Replacements in a nanobody against a Cucurbitaceae S-protein homolog

The surface that the nanobody covered was a patch of aromatic side chains mixed with acidic and polar ones, spread over helix, loop and strand. It belonged to an S-protein homolog from Cucurbitaceae, possibly a single domain of that protein. All structures and effects on binding described here came from a prediction model, and none from a laboratory test.

Target sequence: MVKAVNLAIKELNLGSYRQWPGSHWQVTIRNYLKGSANLTVHCKSKDDDLGEHVIEFRGRYEWKFKENFWQTTLFWCNFKSMYGHASGEVFWPEKSDWLAYRCDFSNCIWVARGDQGIYLAHVPQRTFELKYRWQK

Starting nanobody: QVQLQESGGGLVQAGGSLRLSCAVSGITVSDYLMYWYRQAPGKQRELVAIILRDGSTDYADSAKGRFTISRDNTKNTVYLQMDNLKPEDTAVYYCNAKRPGLNYWGQGTQVTVSS

Predicted starting complex, target first:
């Protein structure tokens, strides 16, 4: 557990702060599932279907986008693995910058790790928070 | 011109208290995420506390229960109340204002906690 968390932190480069690139954002999805299991992900927004992707252990899937002027950009994903399925938003409109804080205003990093579900990286605090639990 | 000016640092004995202030001009503090960071010699800069635009707060584990961030919108000033100070709190403390595409830092104020 501690060893796997430290490895994920090192590979995700969560140990440093960066200048924000303005209105440009990235979502990154990483796979550190227990048992080296594959992760299947299918993400979309209102206007774009990003397609289904299989992410191997230690692999990633990521995309960049420009948040629109009215800050209404939303990405939603379905996740599947040997541990079940989960779904939820991975970038969403907000008032308080709760998500922006965790993403350090640049890259929202979501990680399938262990066997519990999908975590959001808290970049400034260098921790992970479970957001979507596996169902079934 | 945006300026963040920290003050209130100094030398204090362990167990003591200090209140840091960050006086801000050129921006409105309630429109930004306001942070306190610190950096001790030979260490990486680390988060201490944050106050979000809606007034909610968050703290690093090392600060919880001892430090309190607050904001006075009429004075455009952010505070860090530091109680029960320990020698390991010795560092330069920085005020930071962030939002998408904008990142402003103060010059820092030294806090030294003697044992």
């Amino acid at each position: 557990m501690v060893k796997a968390v430290n490895l994920a932190i090192k590979e995700l480069n969560l140990g440093s702060y960066r200048q924000w690139p303005g209105s440009h954002w990235q979502v990154t999805i990483r796979n550190y599932l227990k048992g080296s299991a594959n992760l299947t992900v299918h993400c979309k927004s209102k206007d774009d279907d990003l397609g289904e992707h299989v992410i191997e252990f230690r692999g990633r899937y990521e995309w960049k986008f420009k948040e629109n002027f009215w800050q209404t950009t939303l990405f939603w994903c379905n996740f599947k693995s040997m541990y079940g399925h989960a779904s939820g938003e991975v970038f969403w409109p907000e008032k308080s910058d709760w998500l922006a804080y965790r993403c350090d205003f640049s890259n929202c990093i979501w990680v399938a790790r262990g066997d519990q579900g999908i975590y959001l990286a808290h970049v400034p605090q260098r921790t992970f928070e479970l957001k979507y639990r596996w169902q079934k | 011109q945006v300026q963040l000016q920290e003050s209130g640092g100094g030398l204090v004995q362990a167990g003591g208290s200090l209140r840091l202030s960050c006086a801000v001009s050129g921006i409105t503090v309630s429109d930004y995420l306001m942070y306190w960071y610190r950096q001790a010699p030979g260490k990486q800069r680390e988060l201490v506390a944050i106050i979000l635009r809606d007034g909610s707060t968050d703290y690093a584990d090392s600060a919880k229960g001892r430090f309190t961030i607050s904001r006075d919108n009429t004075k455009n000033t952010v505070y860090l109340q530091m109680d029960n100070l320990k020698p390991e709190d010795t560092a330069v403390y920085y005020c930071n204002a962030k939002r998408p595409g904008l990142n402003y830092w103060g010059q820092g104020t030294q806090v030294t906690v003697s044992s």

Numbering ran sequentially along each chain and followed no antibody scheme. At the start, the target's helical Y101 lay against binder residues L33 and Y35 of CDR1, L47 of the framework, and I50 and D58 of CDR2. Target loop residues D97 and D104 formed salt bridges with binder R53 and K98, while CDR3 rested on target W20 and F105. Each mutant was made from the best design so far, called the reference, and compared with it.

Predicted binding after I50W was worse than that of the reference. Binder I50 had packed against target Y101, and the tryptophan mutant could not be placed reliably on the target. An indole is much larger than isoleucine and may have crowded a tyrosine that was already well surrounded.

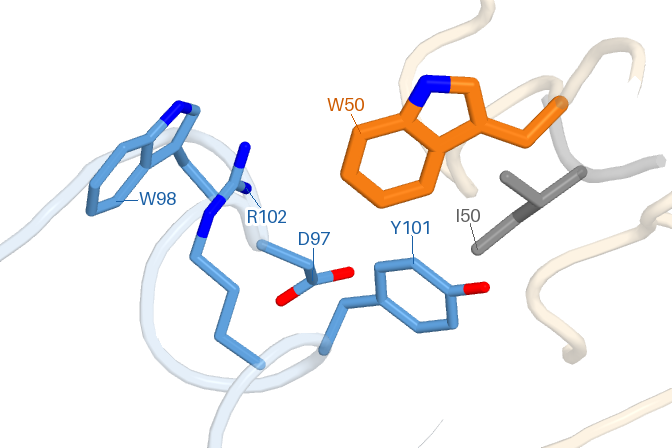
I50W is shown near target D97, W98, Y101 and R102, with the old side chain gray, the new one orange and target residues blue. Here and below, any dashes link polar atoms that lie close in one sampled model; the text follows the consensus of the predictions, so the two can differ.

L52W with N103M left the modelled hold on the target looser. Binder L52 in CDR2 had only grazed target S96 and Y101, while N103 in CDR3 had rested on target W20. The mutant's position was uncertain, so neither the added bulk nor the loss of the polar amide could be singled out.

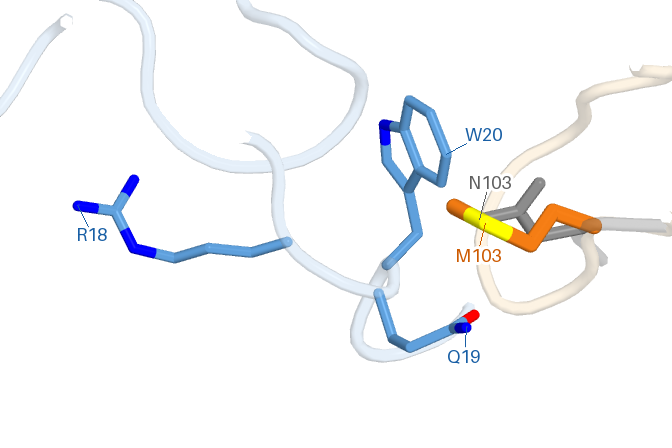
N103M, laid onto the earlier design's pose, is shown with target R18, Q19 and W20.

The L52K and R99S mutant underperformed the reference in predicted binding. Both binder residues had been marginal, L52 beside target S96 and Y101, and R99 of CDR3 beside target F105. The pair added a positive charge to one loop and removed one from another. No dependable complex emerged, and such light contacts did not explain the loss.

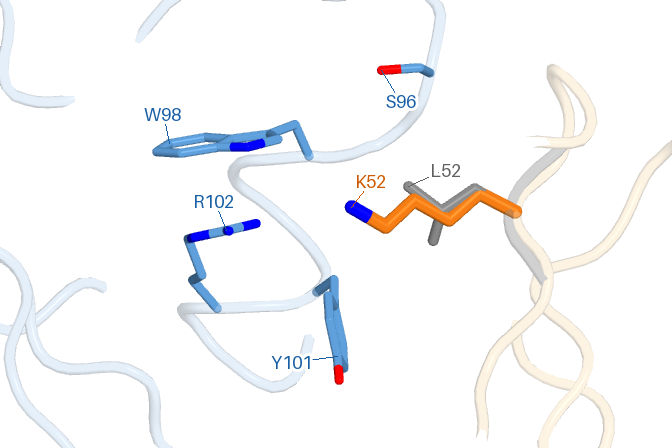
L52K, laid onto the earlier design's pose, is shown with target S96, W98, Y101 and R102.

When L33N and R53K were introduced, the computed verdict was impaired binding. Binder L33 had packed against target D97, Y101 and F105, and R53 had paired with D97. Asparagine offers aromatic rings less nonpolar surface, and lysine keeps the charge but lacks arginine's broad hydrogen-bonding group. Either could have mattered, as the mutant had no trustworthy placement.

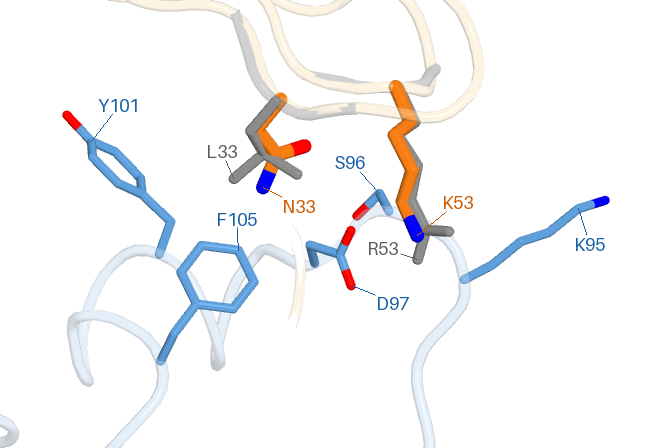
L33N and R53K, laid onto the earlier design's pose, are shown with target K95, S96, D97, Y101 and F105.

The prediction for L33R with L52V read as probably a worse binder. Arginine at binder position 33 might have reached target D97, but it also put a long, charged chain where leucine had met the rings of Y101 and F105. Valine shortened a side chain that had made little contact. The binding arrangement remained unresolved.

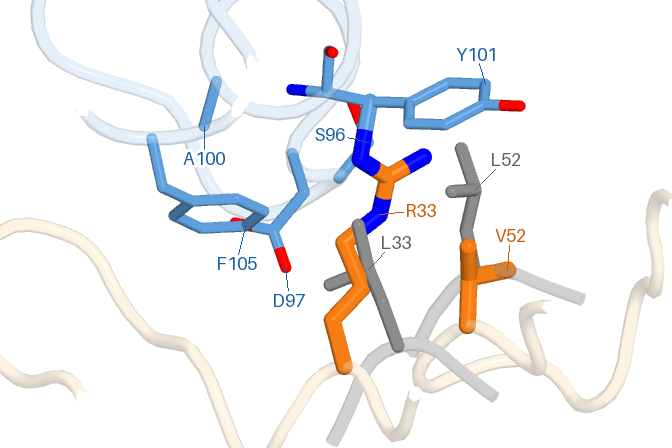
L33R and L52V are shown with target S96, D97, A100, Y101 and F105.

With D58T, the nanobody likely ranked below the reference in modelled binding. Binder D58 had hydrogen-bonded to target Y101 and Q125 and also packed on the tyrosine. The mutant gave no reliable complex, which suggested that a neutral hydroxyl could not substitute for a carboxylate spanning both partners.

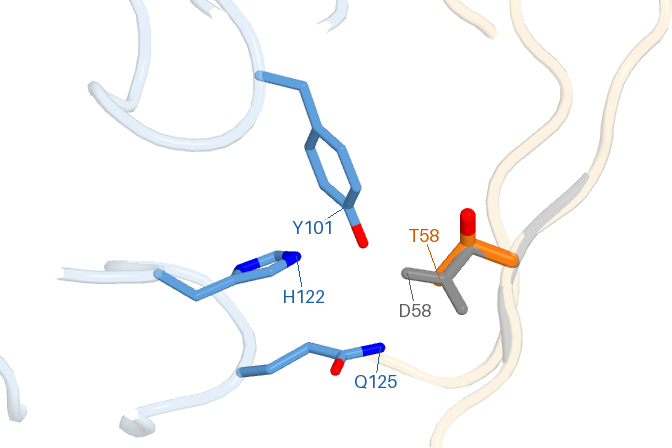
D58T, laid onto the earlier design's pose, is shown with target Y101, H122 and Q125.

After Y35L and G101N, binding was computed to be poorer than the reference's. Binder Y35 had lain against target Y101, and binder G101 in CDR3 had brushed target W20 and G22. The model could not settle where this mutant sat. Losing the aromatic contact or restricting a flexible glycine were both plausible causes.

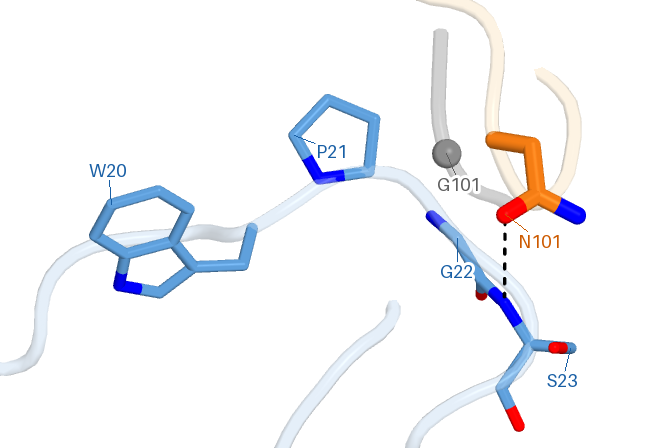
G101N is shown with target W20, P21, G22 and S23.

R53Y, K98W and N103L together loosened the predicted hold. Binder R53 and K98 had formed salt bridges with target D97 and D104. K98 had also packed on target W20 and F105, and N103 on W20. The new side chains offered more hydrophobic surface but no charge for the aspartates, which may be why no convincing complex appeared.

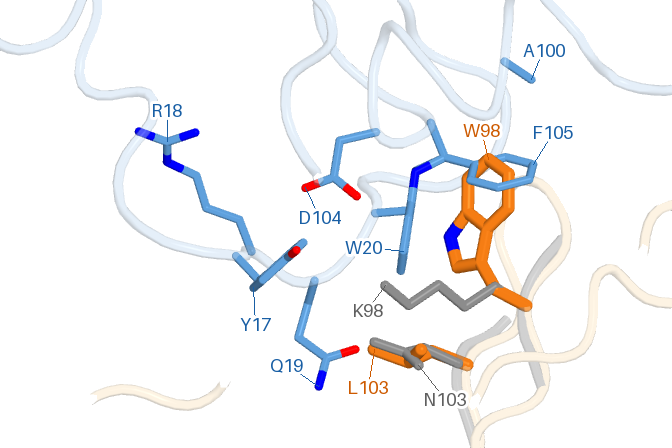
K98W and N103L, laid onto the earlier design's pose, are shown with target Y17, R18, Q19, W20, A100, D104 and F105.

Modelled binding of the L52V and D54N mutant fell short of the reference. Both CDR2 residues had been at the fringe of target S96, with L52 also near Y101. These were mild chemical changes, yet the placement became doubtful, and the contacts offered no clear reason.

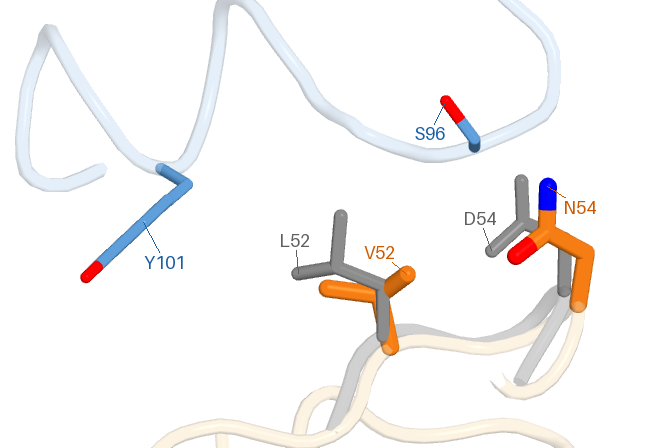
D54N and L52V, laid onto the earlier design's pose, are shown with target S96 and Y101.

On introducing I50L, the predicted verdict was weaker binding. Leucine matches isoleucine in size but branches farther from the backbone, and with it the packing on target Y101 could no longer be modelled with confidence. Binder position 50 therefore seemed sensitive to shape, with hydrophobicity alone insufficient.

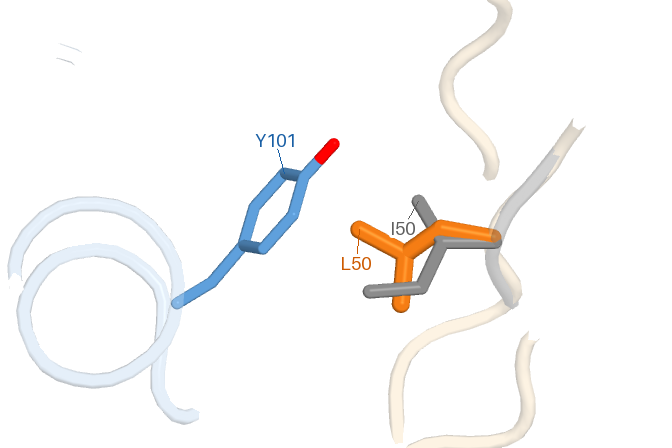
I50L, laid onto the earlier design's pose, is shown with target Y101.

R53D with P100H was noted as probably a worse binder in the model. Binder R53 had paired with target D97, so aspartate would set like charges face to face. In CDR3, histidine replaced a proline that had packed on target F105. Repulsion was a reasonable suspect, but the paired replacements and an uncertain pose left it unproven.

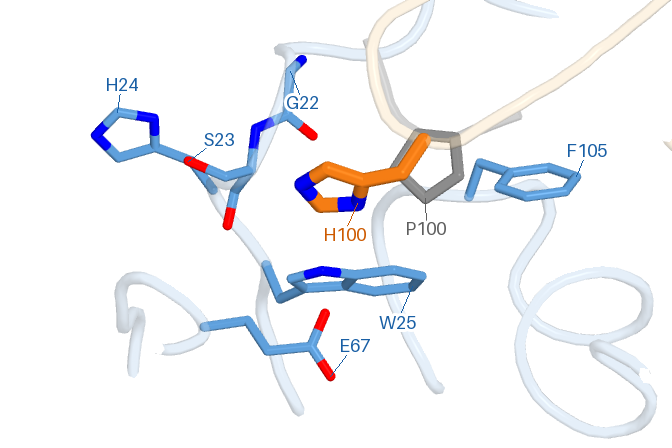
P100H, laid onto the earlier design's pose, is shown with target G22, S23, H24, W25, E67 and F105.

With L52W alone, the nanobody was expected to bind less well than the reference. The light contact of binder L52 with target S96 and Y101 gave way to an unresolved complex. This replacement thus needed no help from N103M to do harm. The leucine may have supported the shape of CDR2, though its contacts could not show that.

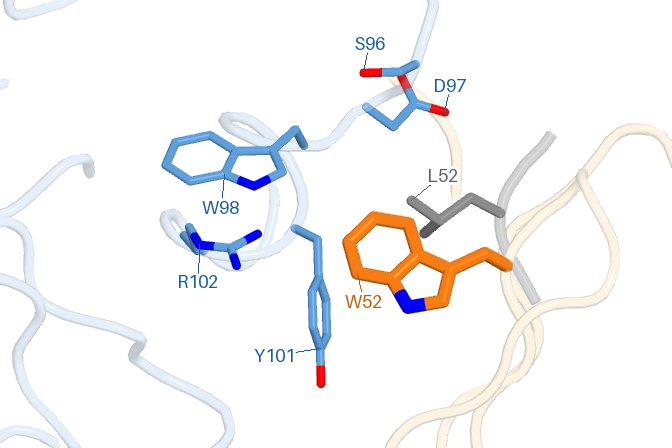
L52W is shown with target S96, D97, W98, Y101 and R102.

Binding after R53N was predicted to be worse than that of the reference. Asparagine is shorter and uncharged, so it could not reproduce binder R53's salt bridge with target D97, and no secure placement was found. Coming alone, this replacement gave the most direct evidence that the arginine mattered.

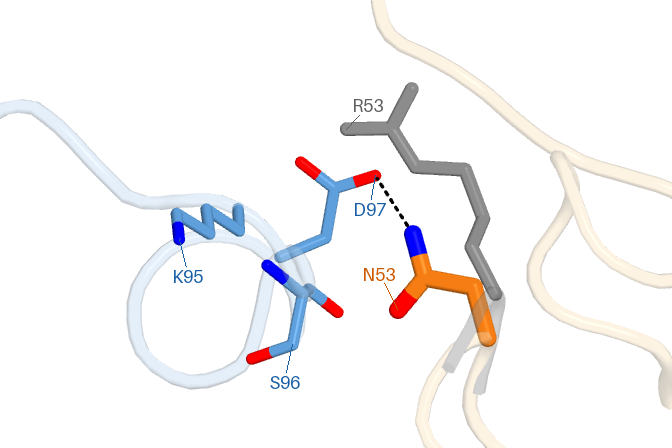
R53N is shown with target K95, S96 and D97.

R99G, P100T and L102I left the predicted hold far tighter. All lay in CDR3. Binder G99 grazed target F105 as arginine had, and position 102 made no steady contact before or after. Where P100 had packed on F105, T100 lightly touched target S23, W25, E67, Q71 and F105. These faint contacts hardly explained so large a gain. Glycine and the removal of proline may have let the loop settle differently, but no replacement could be credited alone. This mutant became the reference.

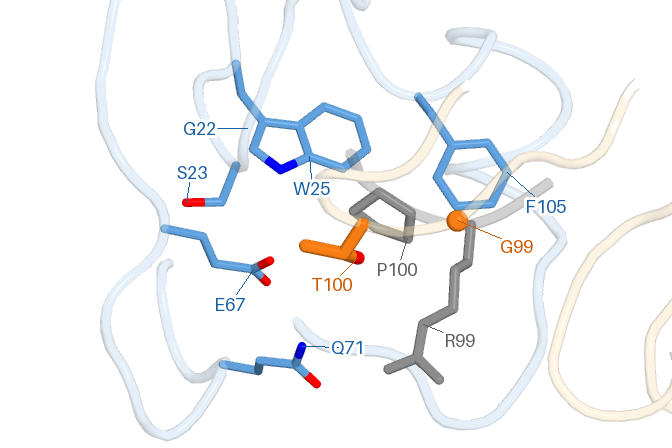
P100T and R99G are shown with target G22, S23, W25, E67, Q71 and F105.

The Y59S mutant outperformed that reference in computed binding. Binder position 59 in CDR2 hydrogen-bonded to target Q125 through its backbone both before and after, so the bond did not need the tyrosine ring. Elsewhere, binder framework residue Q44 gained a hydrogen bond to target S16. A small shift in seating was possible, though the local contacts did not account for the gain. S59 was carried forward.

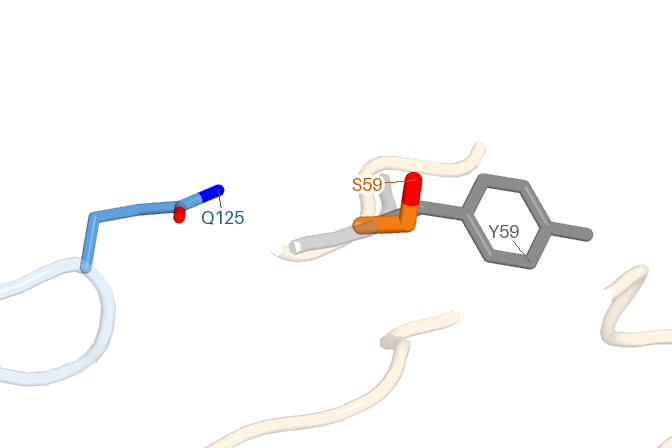
Y59S is shown with target Q125.

When I50T and G99A were added, the predicted verdict was improvement. Binder T50 kept the packing on target Y101 and added a hydrogen bond to it. Threonine branches near the backbone like isoleucine, which tryptophan and leucine do not, so it plausibly preserved the fit while supplying a hydroxyl. A99 still only brushed target F105, and binder Q44 lost its contacts with target G15 and S16. The new bond was an attractive explanation, but the replacements were not separated. Both entered the reference.

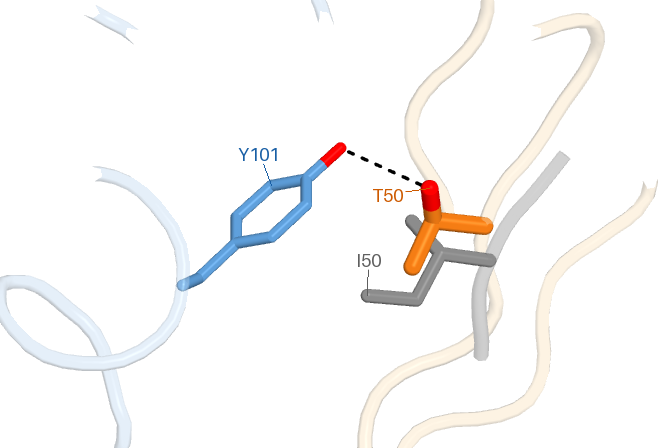
I50T is shown with target Y101.

L33F with T50I was marked by the prediction as probably a far worse binder. Returning to isoleucine removed the hydroxyl that had bonded to target Y101. Phenylalanine put a rigid ring where binder L33 had fitted among target D97, Y101 and F105. The complex was no longer dependable. Since earlier references had accommodated I50, crowding at position 33 was a likely contributor.

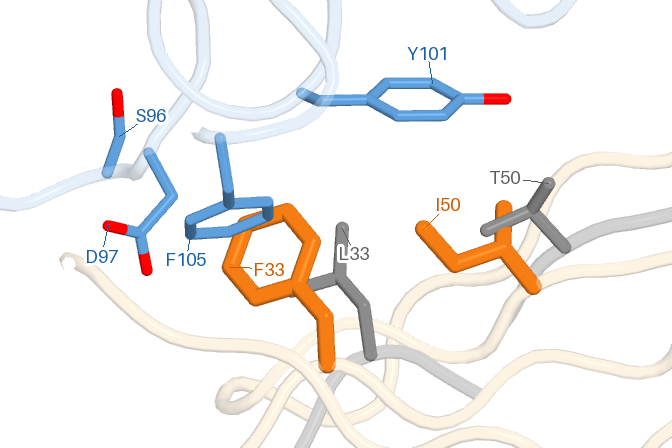
L33F and T50I are shown with target S96, D97, Y101 and F105.

With L33H and D58A, the nanobody likely ranked far below the reference in predicted binding. Histidine brought a polar ring to binder L33's site against target D97, Y101 and F105. Alanine could make neither of D58's side-chain hydrogen bonds to target Y101 and Q125. Both replacements disturbed the surroundings of the same tyrosine, and the mutant could not be positioned with confidence.

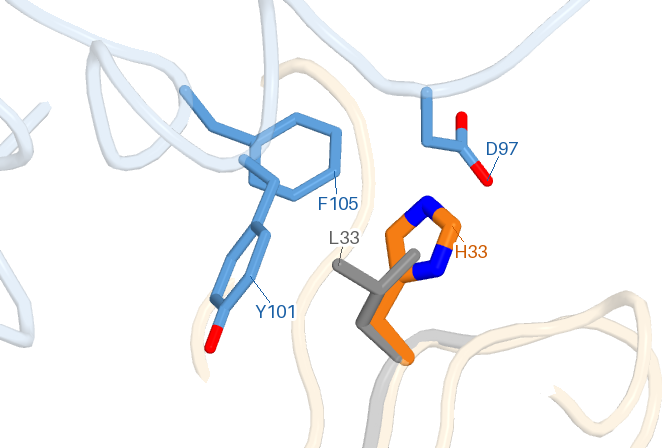
L33H, laid onto the earlier design's pose, is shown with target D97, Y101 and F105.

The best design overall carried I50T, Y59S, R99A, P100T and L102I. It was predicted to bind far better than the starting nanobody, with a confidently modelled interface.

Final nanobody: QVQLQESGGGLVQAGGSLRLSCAVSGITVSDYLMYWYRQAPGKQRELVATILRDGSTDSADSAKGRFTISRDNTKNTVYLQMDNLKPEDTAVYYCNAKATGINYWGQGTQVTVSS

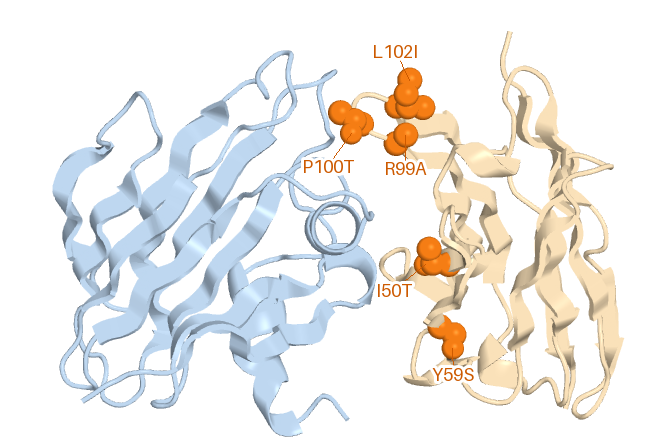
The whole final complex is shown with the target pale blue, the binder pale orange and the side chains that differ from the start as orange spheres.

The predictions favored a binder built around target Y101, with L33 and Y35 packing against it, a small branched hydroxyl side chain at position 50, and a carboxylate at 58 linking it to target Q125. They also favored keeping positive partners for the target's aspartates, R53 for D97 and K98 for D104, with binder L33 and K98 covering target F105. At the edge, binder L47 packed on target P124 and Q125, while the backbones of S59 and R45 bonded to target Q125 and R126. Serine was preferred to tyrosine at 59, and small residues at 99 and 100 suited CDR3, though only as parts of combined changes.

The predictions argued against tryptophan or leucine at binder position 50, tryptophan at 52, and giving up R53 or D58. Every mutant that replaced L33 or L52 also fared worse, although L33 was never changed alone. In the model, this surface rewarded close fit and well-placed polar groups more than added hydrophobic bulk.